User: The target is a phosphoglycolate phosphatase from Alphaproteobacteria: MNLIKPKAIIFDWDNTLVDTWDIIHAALGYTFIEFGKIPFTLEECKIHVHKSMKDSFPTIFGDMWEEAAKRFYVHYLNNHLTHLKSLDNTIDTLNMFRENNIKISVLSNKRGDILRKEAEHFGWTEYFVKIMGSLDAAEDKPSAIPALEIMKCMEIDSPQDVWFIGDSVADMECAENAGCVPIFYGANDGLYSYSADSHINLAKLFNLTHKS

The starting binder is a nanobody: QVQLQESGGGLVAAGGSLRLSCAASGNDFSDYFMGWYRQAPGKERELVASILSSGTARYADSVKGRFTISRDNAKNTVYLAMASLKPEDTAVYYCAALLEAATLLGSLGEDAYDYWGQGTQVTVSS

This is the structural model for those sequences.
């Protein structure tokens, strides 16, 4: 299968452009301390909350889980900008696509107001035609609706000209539902036609594309 | 810990209006992200509108411009004002609640909502 040079990119945010584990670990640590618990290490945090923190909180905090979630929310919002990290080589990827006249946008299931503050913190807002998160469109990923709205903002008529790059099943399903080319960001077990597990390898994938 | 009771459903002619209410009891209502969902016969339950405690709202494309979600945190009530009703709006309408802090713990799909009302029937005659 020959991969065609895209006209535009839709990126996920968390664990595709930025690393949010330090934010989650810090906010959870403050919350654990407030509830008299020994905080997880970063690696324990990844293990326990990998699937869903919403499912994990009742197990961890029992009947107090809603109060703990409220404390986590406050700690997350107060600290996320100081703990937010770019993934390695993210800026090089953004520069590469812009220099090749590839339009770039973000689609995340993170609340759009929070997402835009994080992009502004890095000084990255000027790279993106659109930064769209939860509550910005009628539906979230994996619905095609938000991706189709982004393509309209990017003035792209053919979804097959768009790479959708993300690290989750919801991203891959959103890409399929919208007719975009799904690019999995992460280790590929043979599940996905196209993938890259780093921004260096994403750049290699782009450099192998064929002109249309 | 949250109980939800919808009211205001009924039969209405096409082009007409209805206002649904959802009264919440239990935990502090201002902590909750609220939503209206609907389910037509033989169809999947679908989002109609949702609203943050701040009043920031989102709508399904099928109802934009015709429906308005609002909330009164002092009265622990969320509303759905429905105008220009069409026969395809016929459904059971459900109120749902999710702890707003929990929006950072996962996706905002319908499976994220912890509390649901029993539903109220809206029937739009042609």
């Amino acid at each position: 299968m020959n991969l065609i040079k895209p006209k535009a990119i839709i990126f996920d945010w968390d664990n595709t452009l930025v690393d949010t584990w330090d934010i989650i670990h810090a906010a959870l640590g403050y919350t654990f301390i407030e509830f008299g618990k020994i905080p997880f290490t970063l690696e324990e945090c990844k293990i326990h909350v990998h699937k869903s923190m919403k499912d994990s909180f009742p197990t961890i905090f029992g009947d107090m889980w809603e109060e703990a979630a409220k404390r986590f929310y406050v700690h997350y919002l107060n600290n996320h900008l100081t703990h937010l990290k770019s993934l390695d080589n993210t800026i090089d990827t953004l520069n590469m696509f812009r220099e090749n006249n590839i339009k770039i946008s973000v689609l995340s299931n993170k609340r759009g107001d929070i997402l835009r503050k994080e992009a502004e913190h890095f000084g990255w807002t000027e790279y993106f035609v659109k930064i769209m998160g939860s509550l910005d469109a009628a539906e979230d990923k994996p619905s095609a609706i938000p991706a189709l709205e982004i393509m309209k903002c990017m003035e792209i008529d053919s979804p097959q000209d768009v790479w959708f790059i993300g690290d989750s099943v919801a991203d891959m399903e959103c890409a399929e539902n919208a007719g975009c080319v799904p690019i999995f960001y992460g280790a590929n077990d043979g599940l996905y036609s196209y993938s890259a597990d780093s921004h260096i390898n994403l750049a290699k994938l782009f450099n192998l594309t064929h002109k249309s | 810990q949250v109980q939800l009771q919808e009211s205001g459903g009924g039969l209405v002619a096409a082009g007409g209006s209805l206002r649904l209410s959802c009264a919440a009891s239990g935990n502090d209502f201002s902590d909750y992200f609220m939503g209206w969902y609907r389910q037509a016969p033989g169809k999947e339950r679908e989002l109609v509108a949702s609203i943050l405690s701040s009043g920031t709202a989102r709508y399904a494309d099928s109802v934009k411009g015709r429906f308005t979600i609002s909330r009164d945190n002092a009265k622990n009530t969320v509303y759905l004002a429905m105008a220009s009703l069409k026969p395809e709006d016929t459904a059971v309408y459900y109120c749902a609640a999710l702890l707003e802090a929990a929006t950072l713990l996962g996706s905002l799909g319908e499976d994220a909502y912890d509390y649901w009302g029993q539903g109220t029937q809206v029937t739009v005659s042609s």

Where do they meet?

Expert: The binder's CDR1 faces the target's helical residues Glu66 and Lys70, while CDR2 rests on Arg111 and Leu135 in target loops. CDR3 reaches Met53, Lys54 and the aromatic group of Phe72, Tyr73 and Tyr76. Numbering runs sequentially along each chain, without an antibody scheme. All structures and outcomes here are computed, not measured.

User: The best design so far is the parent for each round. What does Y115F do to the starting one?

Expert: The prediction is essentially unchanged, so the parent stays. In CDR3, Tyr115 hydrogen-bonds to the target's Glu66, whereas phenylalanine lacks the hydroxyl and finds no steady contact. Binder Leu105 also lets go of target Lys54 and Phe57. That hydrogen bond appears dispensable.

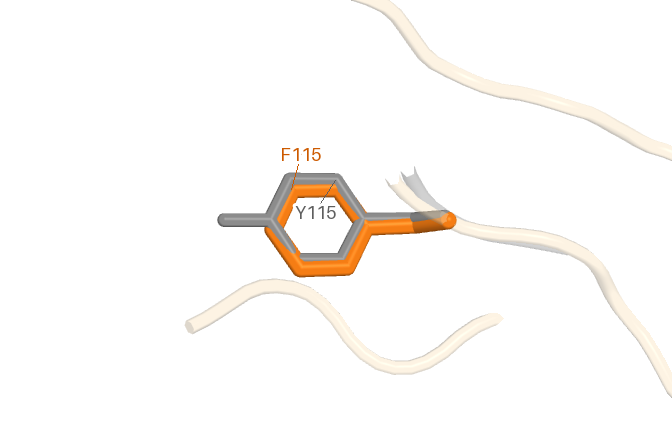
Y115F with the old binder laid onto the new pose and no target residue close enough to draw; close-ups show old side chains in gray, new ones in orange and target residues in blue. These views use one predicted model apiece and draw its polar contacts as dashes; some don't hold up in repeat predictions, and the text doesn't count them.

User: What about L98I?

Expert: It brings no real predicted change and is not kept. CDR3's Leu98 only grazes the target's Lys54, while isoleucine packs against it. Binder Asp28 gains a salt bridge to target Lys70, but Leu105 loses Lys54 and Phe57, so the changes may cancel.

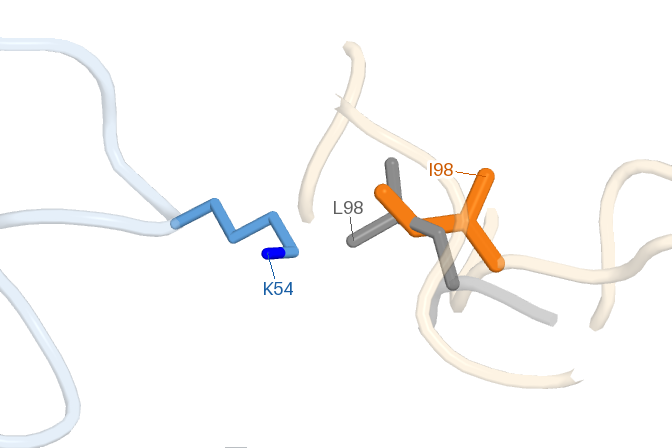
L98I beside target Lys54.

User: And L104N?

Expert: That is a large predicted loss. Leu104 in CDR3 lies against the target's Tyr73 and Tyr76, and with asparagine no reliable pose emerges. A small polar amide is probably a poor substitute for a hydrophobic side chain on those rings. Leucine stays.

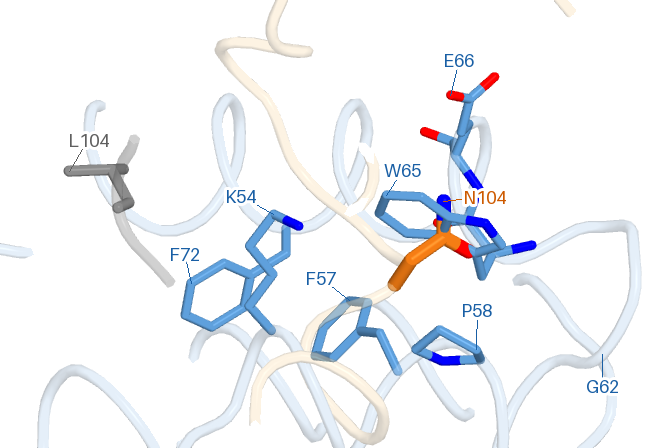
L104N laid onto the parent's pose, with target residues including Lys54, Phe57, Trp65 and Phe72.

User: How does D114T fare?

Expert: It gives a predicted gain and becomes the parent. Asp114 in CDR3 forms a salt bridge with the target's Lys54 but also sits near the like-charged Glu66. Neutral threonine hardly reaches Lys54, which now hydrogen-bonds to the backbone of binder Asp111. Relief from repulsion may outweigh the lost salt bridge.

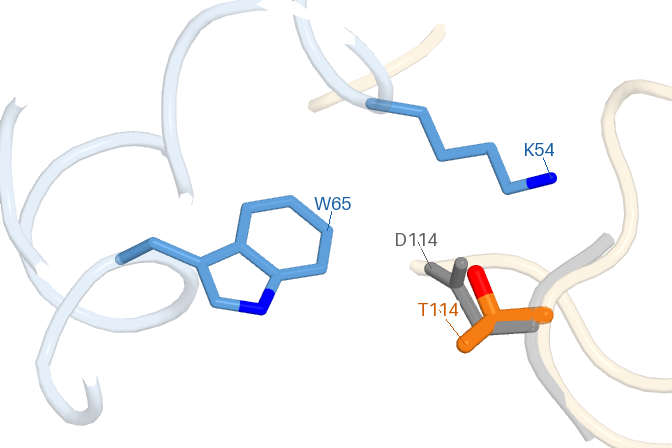
D114T with target Lys54 and Trp65.

User: What happens with L105F?

Expert: Neither gain nor loss is predicted, and the parent is retained. CDR3's Leu105 now sits among the target's Ile24, Met53 and Phe72, with a backbone hydrogen bond to Met53. Phenylalanine keeps Ile24 and Phe72 and trades Met53 for Tyr76 and Lys110. The pocket seems to accept either bulky hydrophobic residue.

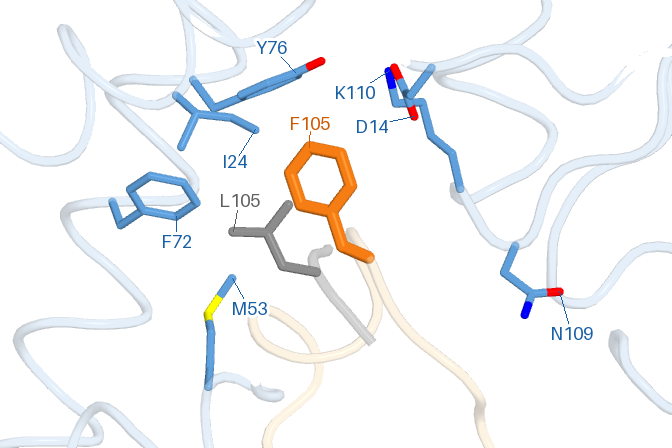
L105F among target Ile24, Met53, Phe72, Tyr76 and Lys110.

User: And L105K?

Expert: A large predicted loss rules it out. Lysine gives up leucine's hydrophobic partners and lies against the target's Asp14. Even with that acid nearby, a charged group likely suits this greasy pocket badly.

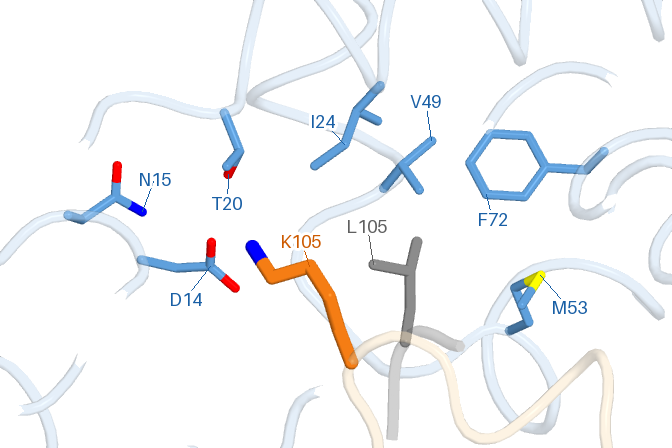
L105K with target Asp14, Ile24, Met53 and Phe72.

User: What does Y32W do?

Expert: The predicted loss is large, so tyrosine stays. Tyr32 in CDR1 both packs against and hydrogen-bonds to the target's Glu66, which tryptophan scarcely touches. The pose shifts, and binder Leu105 loses target Met53. The larger ring probably cannot reproduce the tyrosine's fit.

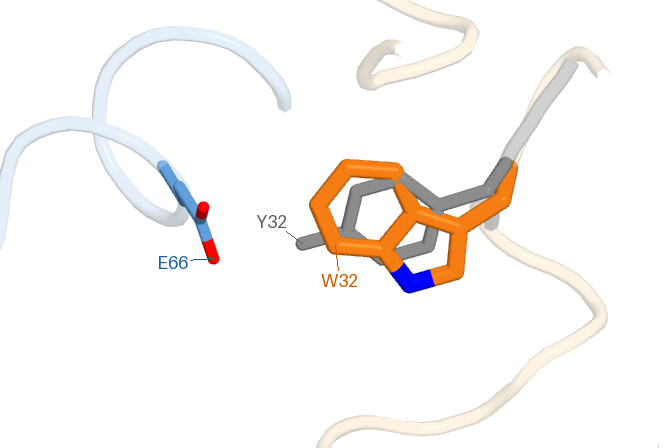
Y32W beside target Glu66.

User: How about D111M?

Expert: It is set aside as a predicted loss. Methionine packs against the target's Lys54 in place of the backbone hydrogen bond from CDR3's Asp111. The binder shifts, and its Leu99 leaves target Lys70. Since methionine has the same backbone, aspartate may help through loop shape or its charge near the lysine.

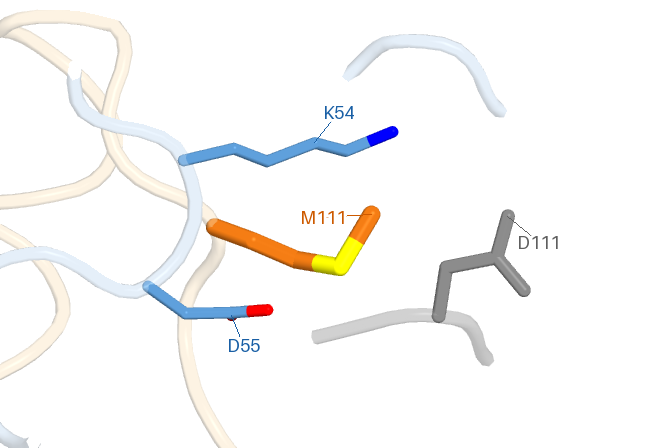
D111M with target Lys54 and Asp55, the old binder laid onto the new pose.

User: And R58M?

Expert: The prediction holds level, and the parent carries on. In CDR2, Arg58 hydrogen-bonds to the target backbone at Leu135, Asp136 and Ala137. Methionine instead packs on Leu135, Ala137 and Ala138, apparently a fair exchange.

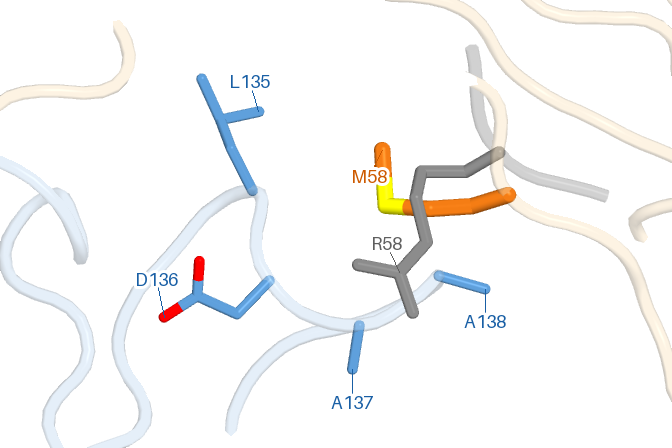
R58M along target Leu135, Asp136, Ala137 and Ala138.

User: What comes of L105G?

Expert: A predicted loss, so leucine remains. Glycine has no side chain to fill the target's Ile24, Met53 and Phe72 pocket and only brushes Asn109, although binder Leu104 picks up Met53. Vacating the pocket seems less costly than offering it a charge.

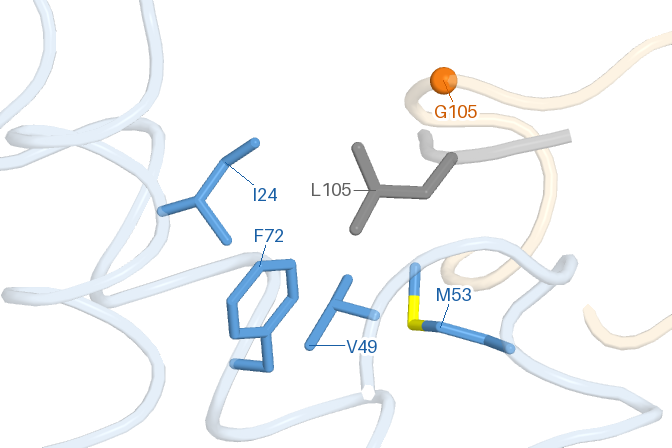
L105G with target Ile24, Val49, Met53 and Phe72.

User: What about Y113T?

Expert: This replacement yields a predicted loss and is dropped. CDR3's Tyr113 has little contact with the target, just grazing Lys54, while threonine packs on Trp65. The pose moves, and binder Leu108 leaves target Leu135 for Met53 and Phe72. The tyrosine may support the loop's shape, though its target contacts do not explain the result.

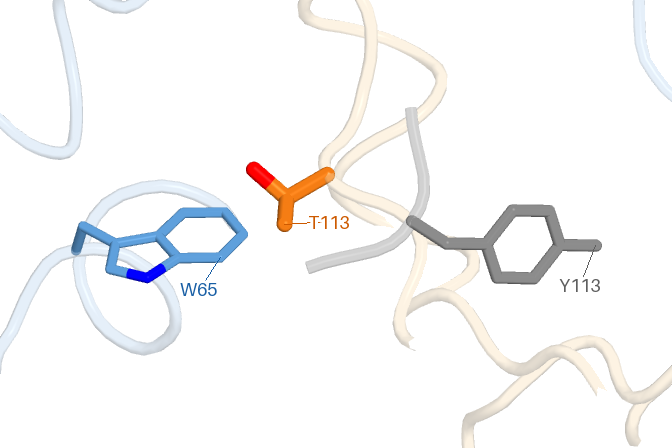
Y113T beside target Trp65.

User: And S107H?

Expert: No appreciable change is predicted, so serine stays. Ser107 in CDR3 lightly touches the target's Asn109, Asp140 and Lys141. Histidine packs against Asp140, suggesting there is room here but little reward for filling it.

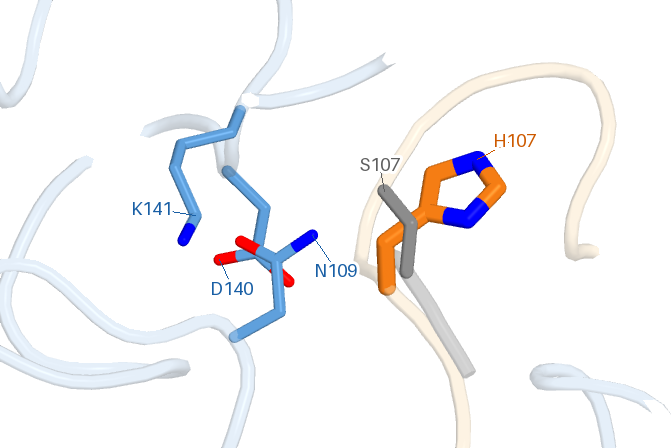
S107H with target Asn109, Asp140 and Lys141.

User: How does L99K turn out?

Expert: It produces a large predicted loss and is discarded. CDR3's Leu99 packs against the target's Glu66 and Lys70, and the lysine variant has no dependable pose. Leucine probably rests on the carbon stretches of those side chains, where an added positive charge could repel Lys70.

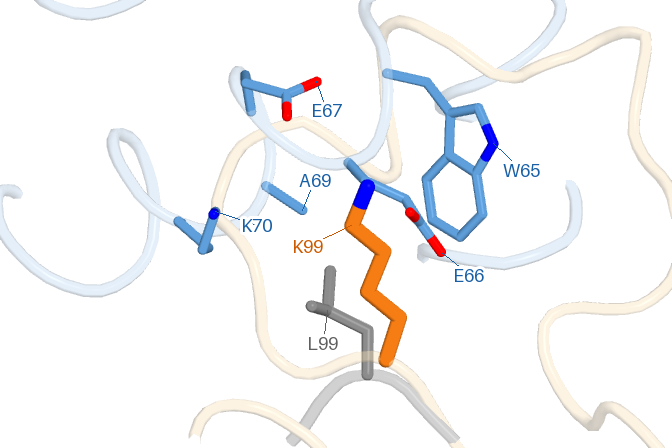
L99K laid onto the parent's pose, with target Trp65, Glu66, Ala69 and Lys70.

User: What does T114I do?

Expert: The result is a predicted loss, leaving threonine in place. Isoleucine packs on the target's Lys54 and Trp65, more contact than threonine makes, but binder Leu105 loses its backbone hydrogen bond to target Met53. Isoleucine is neutral too, so removing aspartate's charge is not the whole story; small size or a hydroxyl may also matter.

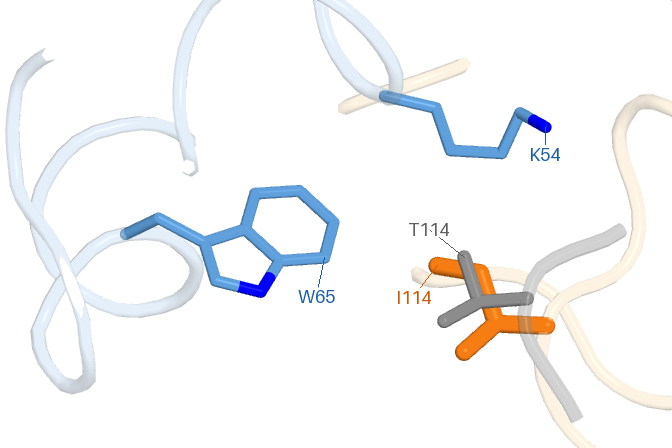
T114I with target Lys54 and Trp65.

User: And A102D?

Expert: A predicted gain makes this the new parent. Ala102 in CDR3 barely meets the target's Met53 and Trp65. Aspartate packs against Ser52 and Met53 and hydrogen-bonds to the backbone of Met53 and Lys54, plausibly because a carboxylate suits exposed amide groups at a helix's start. Binder Arg58 also gains a salt bridge to target Asp140, while Leu105 releases Met53.

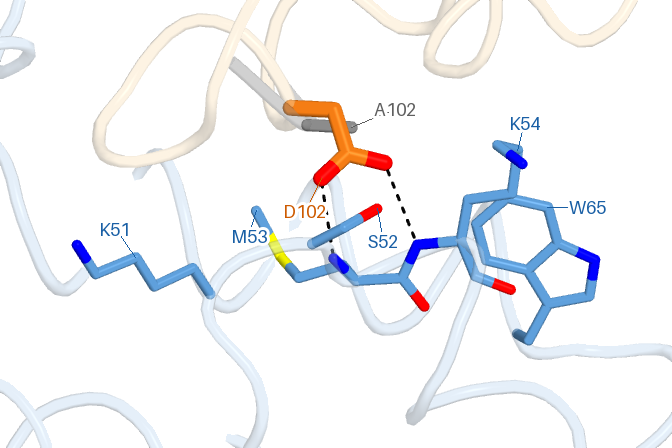
A102D with target Lys51, Ser52, Met53, Lys54 and Trp65.

User: Which design is best overall?

Expert: D114T+A102D, a large predicted gain over the start, with a confidently modelled interface: QVQLQESGGGLVAAGGSLRLSCAASGNDFSDYFMGWYRQAPGKERELVASILSSGTARYADSVKGRFTISRDNAKNTVYLAMASLKPEDTAVYYCAALLEADTLLGSLGEDAYTYWGQGTQVTVSS

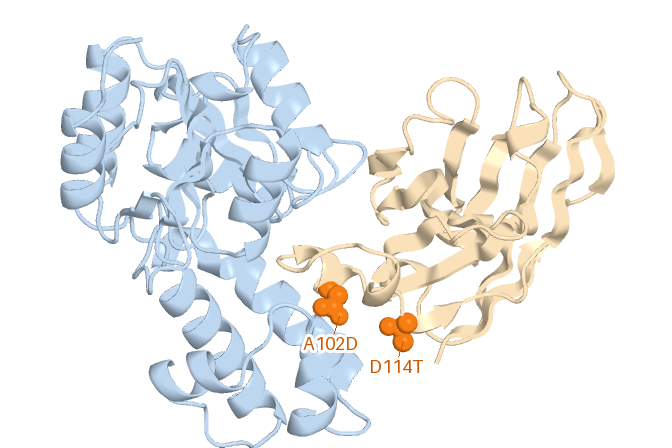
The final complex, with the target in pale blue, the binder in pale orange and the changed side chains as orange spheres.

User: So what does this target want from a binder?

Expert: The predictions favor a hydrophobic CDR3 core: Leu104 against the target's Tyr73 and Tyr76, leucine or phenylalanine at binder position 105 near target Ile24, and Leu99 across target Glu66 and Lys70. Around it, they favor binder Tyr32 bonding to target Glu66, Asp102 meeting the target backbone at Met53 and Lys54, and small, neutral Thr114. The binder's Asp111 and Tyr113 are worth keeping, while positions 58, 98, 107 and 115 tolerate the replacements tried.

They disfavor lysine at binder positions 99 or 105, asparagine at 104, glycine at 105, tryptophan at 32 and isoleucine at 114. Extra packing alone does not reliably bring a predicted gain.